Worked problems in improving a minibinder against a TlpA-family protein

The target is a TlpA disulfide reductase family protein from Thiothrix, and the sequence shown may be one domain of it.

Target sequence: MTEINPPLAIPELKLPDMDDKLVDIESMKGKVVVVNFWATWCPPCRREMASLENLYQETKDKNVEVIAVNVGEDTDTVFPFINSLDVIPTFAVLLDKDSSAMKRWKARSLPTTYVVNAEGKVIYRAVGGREFDHPDVVNKIQSGLASD

Starting binder sequence: SKVRIIPSEDGKEYRAIAENGLVLVFKRINGELMPYMDNITDDYEDEEIEEFFDNLVDYFEELDEKYGEDFSEEPEDVYFN

Co-folded model of the target and the binder:
Amino acid sequence: MTEINPPLAIPELKLPDMDDKLVDIESMKGKVVVVNFWATWCPPCRREMASLENLYQETKDKNVEVIAVNVGEDTDTVFPFINSLDVIPTFAVLLDKDSSAMKRWKARSLPTTYVVNAEGKVIYRAVGGREFDHPDVVNKIQSGLASD
Amino acid sequence: SKVRIIPSEDGKEYRAIAENGLVLVFKRINGELMPYMDNITDDYEDEEIEEFFDNLVDYFEELDEKYGEDFSEEPEDVYFN
């Protein structure tokens, strides 16, 4: 993952989840937020999904949140795809149906993942797939937790 | 450096293969070229990944603007600094 130094203010991220409930990243200040941009037609996105779930399960009680932002698709496409996975994600899945969040976040390819620190600033970017449950990656993500 | 571009049989995808083994696939989704990186390993430095991504995305965006959906039918070698 490429370190973003100095940390950058995040663009707006306010999108419906799979149940049409509006989720705003601003409500997650105080936590590290892993923001993943993906689509169902993206094979490397699918290959990394299990590692994102493993990361989430390892860190959800340690003030780390995972949100997967689906680009350009609707519930009728995303829901059956997620339910077909060997490891079904339990983190939040948001719908960027018009791809406007992908553009505001300047994600030029899939998957692209941002690590947002507890102050709401981007500290890492990953272009392409990763093993997000690898200890070196988990350590970098946890480095965004608040310190006095 | 040299990048080899291979269109898929159905014409809906273009595989760009760099000399260092990086693969970027451009897939046309609803009329837009949407790239994804077909590598998930940590065998590459982040700077290598981002340099090839930026060069190829810029190249394909220029092609899409100039020619639309009707690109070359043959594989094409492209060279970047």

The structures here are predicted, and the binding outcomes are computed from the interfaces in those structures; nothing has been measured.

Problem: Is the swap D to E at position 42 of the binder likely to make it stickier toward the target?

Solution: No, the prediction is likely unchanged, so the starting design remains the current lead. Position 42 lies in a loop of the binder. The aspartate only grazes target R130, and the longer glutamate only grazes target E131 instead. Nearby, binder T41 gains contact with target G128 and binder E50 with target T2. Both side chains are acidic and neither is firmly engaged, which probably explains why so little changes.

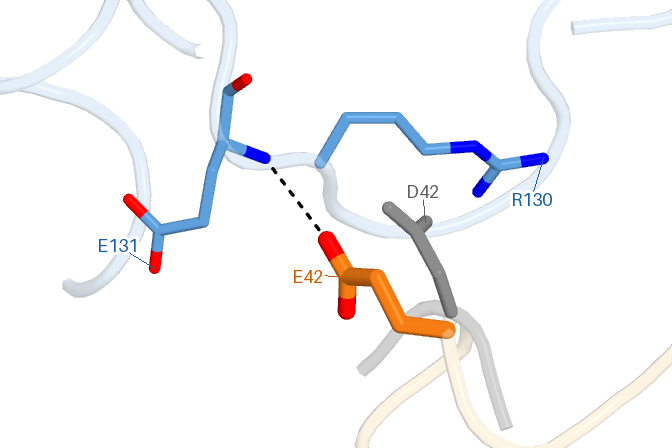
Binder position 42 with D swapped to E, near target R130 and E131; the old side chain is gray, the new one orange and the target's residues blue. Only one of the repeated predictions is pictured each time, with dashes for its possible hydrogen bonds; the text follows the consensus of the predictions, so the two can differ.

Problem: Tell me whether the binder variant with E to I at position 50 gains or loses affinity for the target.

Solution: Neither; predicted affinity is about the same, and the current lead stays. Position 50 is on the binder's first helix. Its glutamate hydrogen-bonds to target T2, forms a salt bridge with target R125 and rests against target V127. Isoleucine cannot replace the polar links, and it is left with only slight contact to T2 and R125. On contacts alone one would expect a loss, so they do not explain this result.

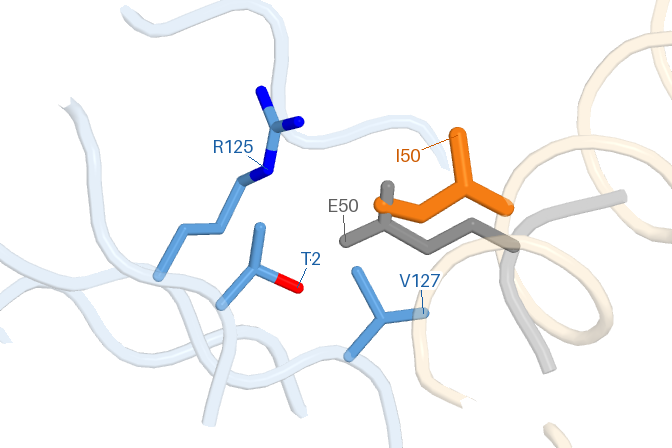
Binder position 50 with E swapped to I, near target T2, R125 and V127.

Problem: I'm deciding whether to order the variant with D to N at position 38 of the binder. Does it bind the target better or worse than the current lead?

Solution: Far worse, by prediction, so the swap is not carried forward. Position 38 is on the binder's fourth strand, where the aspartate forms a salt bridge with target R47. Asparagine is almost the same size but has no charge. With it in place, the modelled complex no longer settles into a placement that can be trusted, so its individual contacts cannot be read. The likely reason is the lost negative charge opposite an arginine.

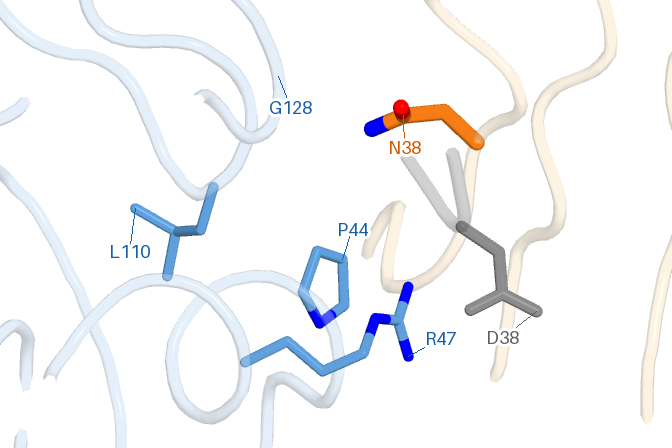
Binder position 38 with D swapped to N, near target P44, R47, L110 and G128.

Problem: How does D to E at position 46 of the binder look for binding?

Solution: Unremarkable, with predicted binding about the same; the current lead is kept. Position 46 is on the first helix. The aspartate's side chain hydrogen-bonds to the backbone of target M1, touches M1 and T2, and forms a salt bridge with target R130. Glutamate keeps all of this except the contact with T2. Since the negative charge is preserved, the small effect is probably what one should expect.

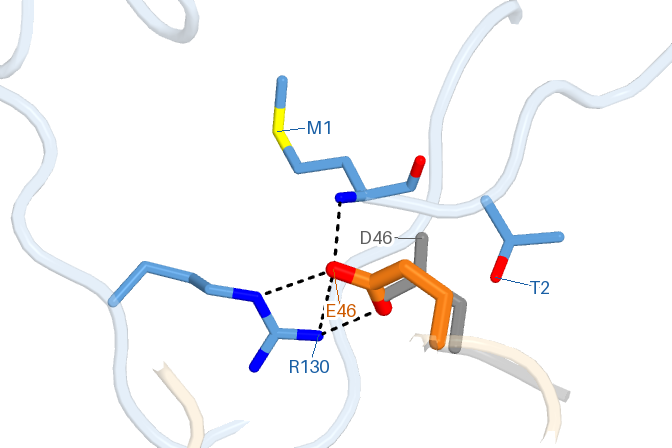
Binder position 46 with D swapped to E, near target M1, T2 and R130.

Problem: Predict the direction in which D to S at position 38 of the binder shifts affinity for the target.

Solution: Downward, and by a lot: predicted affinity is far worse, and the current lead stands. This is the strand position that holds the salt bridge to target R47. Serine is smaller than aspartate and uncharged, and once again the model finds no dependable arrangement of the two proteins. Asparagine and serine differ in size but both lack the charge, which suggests that the charge is what matters here.

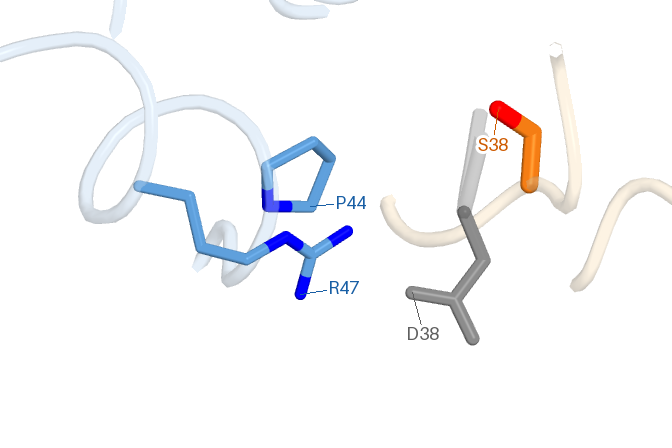
Binder position 38 with D swapped to S, near target P44 and R47.

Problem: Is I to L at position 49 of the binder likely to make it stickier toward the target?

Solution: No, likely unchanged in the prediction, so the current lead stays as it is. Position 49 is on the first helix, where the isoleucine lies against target V127. Leucine, equally greasy but differently branched, makes only light contact with V127 and R130. Elsewhere, binder K27 loses its contact with target W41 and binder M37 its contact with target G128. The similar size and polarity of the two side chains may explain the flat result.

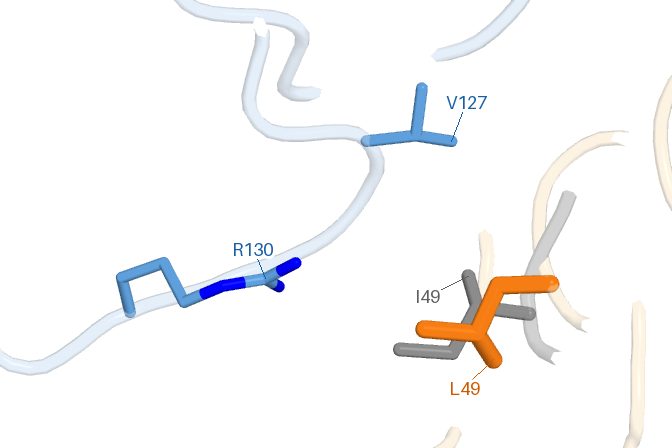
Binder position 49 with I swapped to L, near target V127 and R130.

Problem: Tell me whether the variant with I to R at position 49 of the binder gains or loses affinity for the target.

Solution: Neither; predicted affinity is about the same, and the swap is not adopted. Arginine gives up the isoleucine's contact with target V127. Its side chain hydrogen-bonds to the backbone of target G129 instead, but its positive charge now sits close to that of target R130. Binder K27 also loses its contact with target W41. The new hydrogen bond may offset the unfavorable pairing of charges.

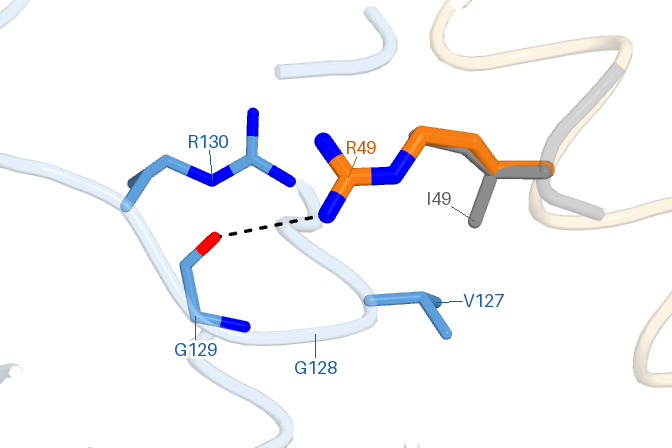
Binder position 49 with I swapped to R, near target V127, G128, G129 and R130.

Problem: I'm deciding whether to order the variant with L to M at position 24 of the binder. Does it bind the target better or worse than the current lead?

Solution: Better, by prediction, and this variant becomes the current lead. Position 24 is on the third strand, and neither leucine nor methionine has a lasting contact with the target. The changes are elsewhere: binder E50 gains contact with target T2, while K27 loses target W41 and D38 loses its salt bridge with target R47. That balance does not account for the improvement, and the contacts leave it unexplained.

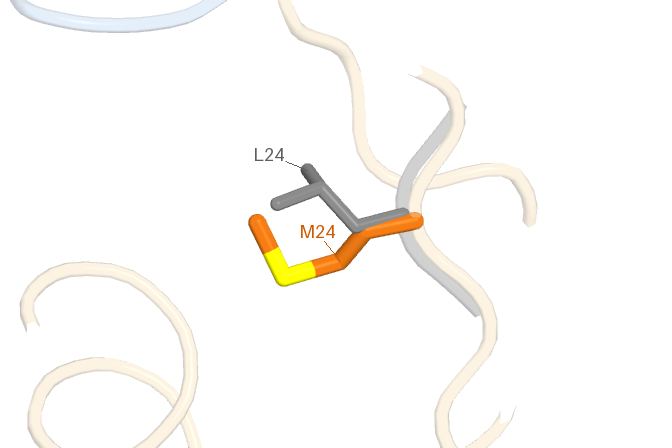
Binder position 24 with L swapped to M; no target residue is close enough to be drawn.

Problem: With M24 now in the lead, how does D to V at position 46 of the binder look for binding?

Solution: Poor; predicted binding is worse, and the lead with M24 is kept. Valine retains contact with target T2 but loses the hydrogen bond to the backbone of target M1 and the salt bridge with target R130. Binder D38 recovers its salt bridge with target R47, yet the prediction still falls. Glutamate, which kept the charge at position 46, made little difference earlier, so the missing negative charge is the likely cause.

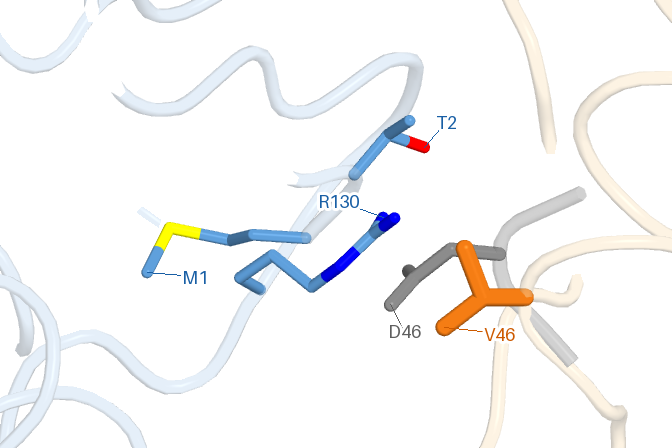
Binder position 46 with D swapped to V, near target M1, T2 and R130.

Problem: Predict the direction in which E to Y at position 50 of the binder shifts affinity for the target.

Solution: Neither direction; predicted affinity is about the same, and the current lead stays. Tyrosine keeps the hydrogen bond to target T2 and the contacts with T2 and V127. In place of the glutamate's salt bridge with target R125, its side chain hydrogen-bonds to that residue's backbone. Binder D38 regains its salt bridge with target R47, and D46 adds hydrogen bonds to T2. Tyrosine is large and polar enough to replace much of what glutamate did, which may be why the result holds level.

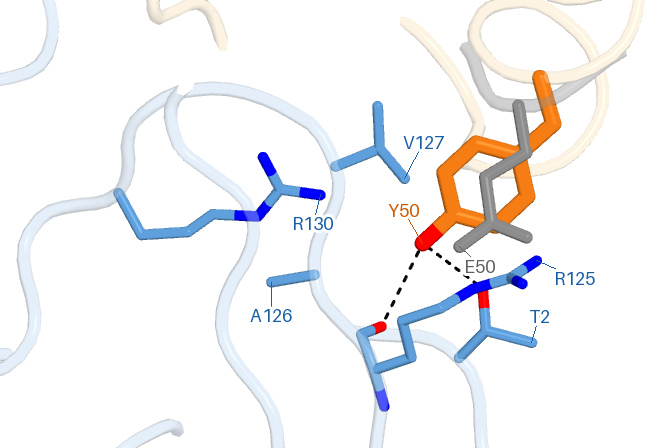
Binder position 50 with E swapped to Y, near target T2, R125, A126, V127 and R130.

Problem: Is D to E at position 54 of the binder likely to make it stickier toward the target?

Solution: Yes, likely stickier: the prediction is better, and E54 joins M24 in the current lead. Position 54 is on the first helix. The aspartate forms a salt bridge with target R108, whereas the longer glutamate only brushes target R125. Binder K27 regains target W41 and D38 regains its salt bridge with R47, but E50 loses contact with T2, and D42 comes near the like-charged target E131. Nothing at position 54 itself explains the gain; the recovered contacts elsewhere may contribute.

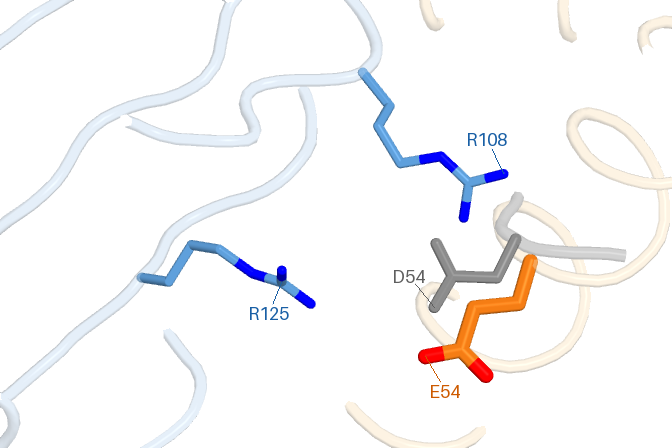
Binder position 54 with D swapped to E, near target R108 and R125.

Problem: Tell me whether the variant with M to W at position 34 of the binder gains or loses affinity for the target.

Solution: It loses affinity in the prediction, so the current lead is unchanged. Position 34 is on the fourth strand, where the methionine rests against target W41 and M102. Tryptophan keeps both contacts and adds target V71. More contact does not bring a better prediction here. One possible reason is that the much bulkier ring system is harder to accommodate, though the contacts do not show this directly.

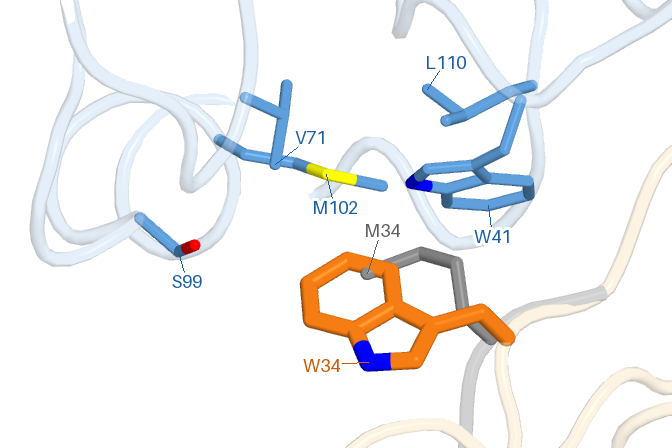
Binder position 34 with M swapped to W, near target W41, V71, S99, M102 and L110.

Problem: I'm deciding whether to order the variant with P to A at position 35 of the binder. Does it bind the target better or worse than the current lead?

Solution: Far better, by prediction, and A35 enters the current lead alongside M24 and E54. Position 35 is on the fourth strand. Alanine keeps the contact with target S109 and the backbone-to-backbone hydrogen bond with target L110, losing only the contact with target R108. Around it, binder Y36 reaches target C42, D38 touches P44, and M37 trades G128 for V127. Binder T41 loses hydrogen bonds to R130 and to the backbone of G129. The smaller side chain may let its neighbors on the strand settle better.

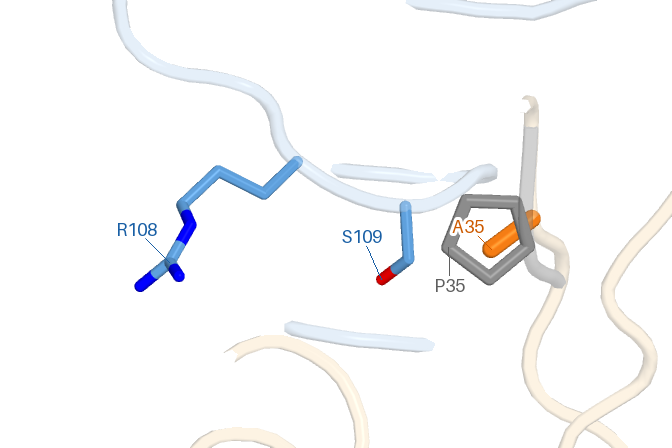
Binder position 35 with P swapped to A, near target R108 and S109.

Problem: How does I to Y at position 40 of the binder look for binding?

Solution: Poor; predicted binding is far worse, and the swap is dropped. Position 40 is in a loop, where the isoleucine lies against target G128 and R130. Tyrosine keeps R130 and gains contact and a hydrogen bond with target E131. Binder M34 also picks up target V71, R108 and L110. In exchange, A35 loses S109, Y36 loses L110 and M37 loses V127. The larger side chain probably disturbs the neighboring strand, costing more than its new hydrogen bond returns.

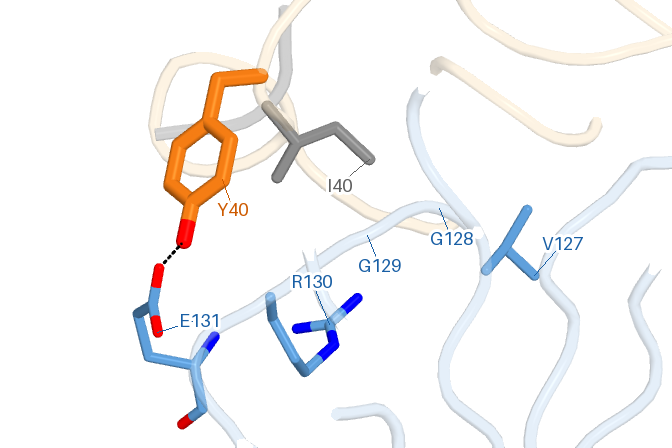
Binder position 40 with I swapped to Y, near target V127, G128, G129, R130 and E131.

Problem: Predict the direction in which E to D at position 54 of the binder, restoring the original residue in the current lead, shifts affinity for the target.

Solution: Downward; predicted affinity is far worse, and E54 stays. Both side chains have only marginal contact, glutamate with target R125 and aspartate with target R108. Binder T41 recovers its hydrogen bonds to R130 and the backbone of G129, but Y36 loses C42, M37 loses V127 and D38 loses P44. Those three contacts arrived with A35, so they may depend on E54 as well. Why one position should influence the others is not clear from the contacts.

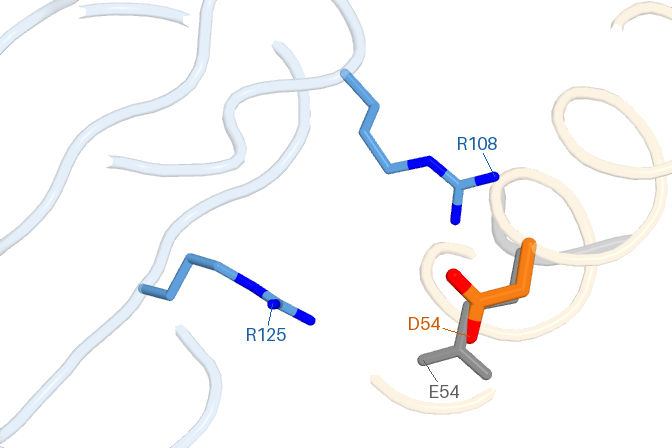
Binder position 54 with E swapped to D, near target R108 and R125.

Problem: Is Y to K at position 36 of the binder likely to make it stickier toward the target?

Solution: No, likely far less sticky by prediction; the current lead holds. Position 36 is on the fourth strand, and its tyrosine touches target W41, C42, P43, P44 and L110. With lysine, the model gives no reliable placement of the binder. A charged, flexible chain is probably a poor substitute for an aromatic ring among these largely nonpolar neighbors.

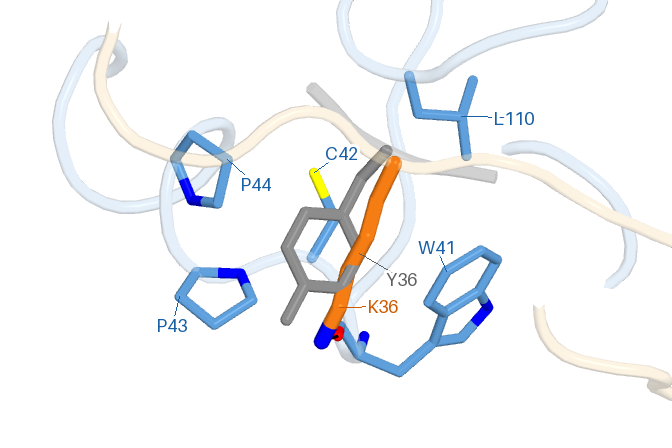
Binder position 36 with Y swapped to K, near target W41, C42, P43, P44 and L110.

Problem: Tell me whether the variant with I to L at position 49 of the binder, this time in the lead carrying M24, A35 and E54, gains or loses affinity for the target.

Solution: It loses affinity, with a far worse prediction, and I49 is retained. Both isoleucine and leucine only skim target V127 and R130. Binder E54 gains a salt bridge with target R125, while D38 loses contact with P44. The same swap was neutral in the starting design, so its effect depends on the surrounding sequence. These modest contact changes do not explain such a large drop.

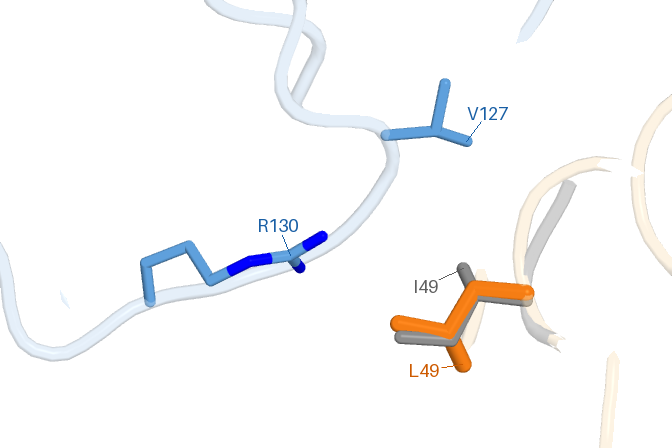
Binder position 49 with I swapped to L in the later lead, near target V127 and R130.

Problem: I'm deciding whether to order the variant with E to K at position 50 of the binder. Does it bind the target better or worse than the current lead?

Solution: Far worse, by prediction, so E50 remains. The glutamate hydrogen-bonds to target T2 and forms a salt bridge with target R125. Lysine keeps no lasting contact with the target. Binder E32 gains a salt bridge with target K103, but that does not rescue the prediction. Placing a positive charge where the target already presents an arginine is the likely problem.

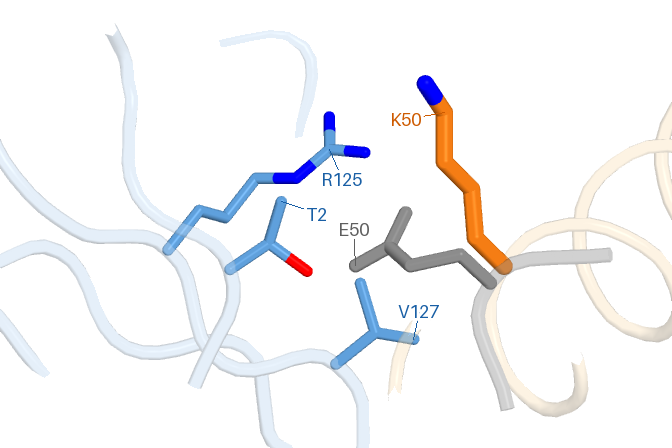
Binder position 50 with E swapped to K, near target T2, R125 and V127.

Problem: How does E to R at position 50 of the binder look for binding?

Solution: Poor; predicted binding is far worse, and the current lead is kept. Arginine, like lysine, loses both the hydrogen bond to target T2 and the salt bridge with target R125, and it finds no stable partner. The salt bridge between binder E32 and target K103 appears here too, again without compensating. Two differently shaped basic side chains give the same result, which supports charge as the likely cause.

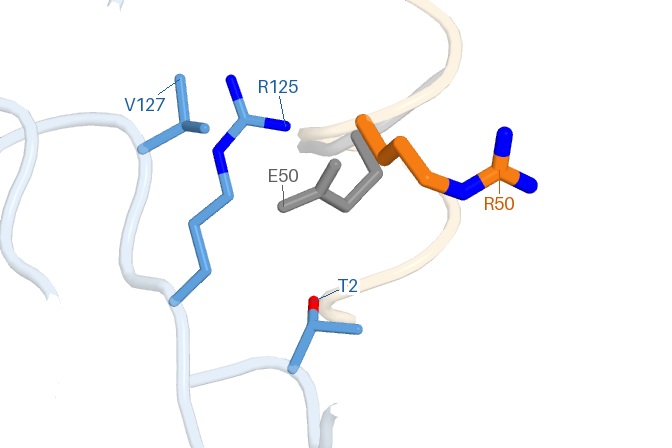
Binder position 50 with E swapped to R, near target T2, R125 and V127.

The best design overall carries three swaps from the start: L to M at position 24, P to A at position 35 and D to E at position 54. Together they give a prediction far better than that of the starting design.

Final binder sequence: SKVRIIPSEDGKEYRAIAENGLVMVFKRINGELMAYMDNITDDYEDEEIEEFFENLVDYFEELDEKYGEDFSEEPEDVYFN

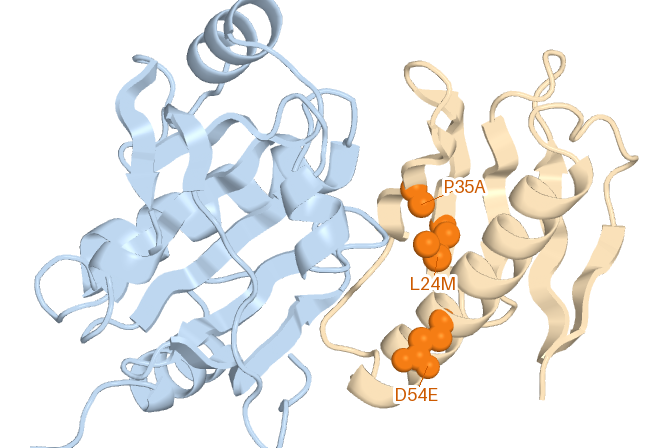
The whole final complex, with the target pale blue, the binder pale orange, and the side chains that differ from the start as orange spheres.

What do the predictions favor against this target? On the binder's fourth strand, they favor aspartate at position 38, facing target R47; neither uncharged replacement is tolerated. They favor tyrosine at position 36, among target W41, C42, P43, P44 and L110, and lysine should be avoided there. Position 35 does best with small alanine, which keeps the backbone hydrogen bond to target L110. Methionine at position 34 is preferred to tryptophan, and isoleucine at position 40 to tyrosine, so extra bulk is risky even when it adds contacts.

On the first helix, position 46 wants an acid near target R130: aspartate and glutamate are about equal, and valine is worse. At position 50, glutamate suits target T2 and R125. Isoleucine and tyrosine were neutral in earlier leads, but lysine and arginine are strongly disfavored in the last one. Glutamate beats aspartate at position 54 in both comparisons, and isoleucine is the safer choice at position 49, though the contacts explain neither preference. Methionine at position 24 helps without touching the target, also for unclear reasons.

Other contacts in the final model were never varied: binder K27 and I29 against target W41, F53 against R108, S109 and V127, and V57, D58 and E61 at R108. Keeping them is sensible, but their importance is untested. The broad pattern is acidic side chains facing the target's arginines, an aromatic ring among its nonpolar residues, and a slim fourth strand. Because I49L changed from neutral to harmful as the lead changed, any swap is worth judging again in the design that will carry it.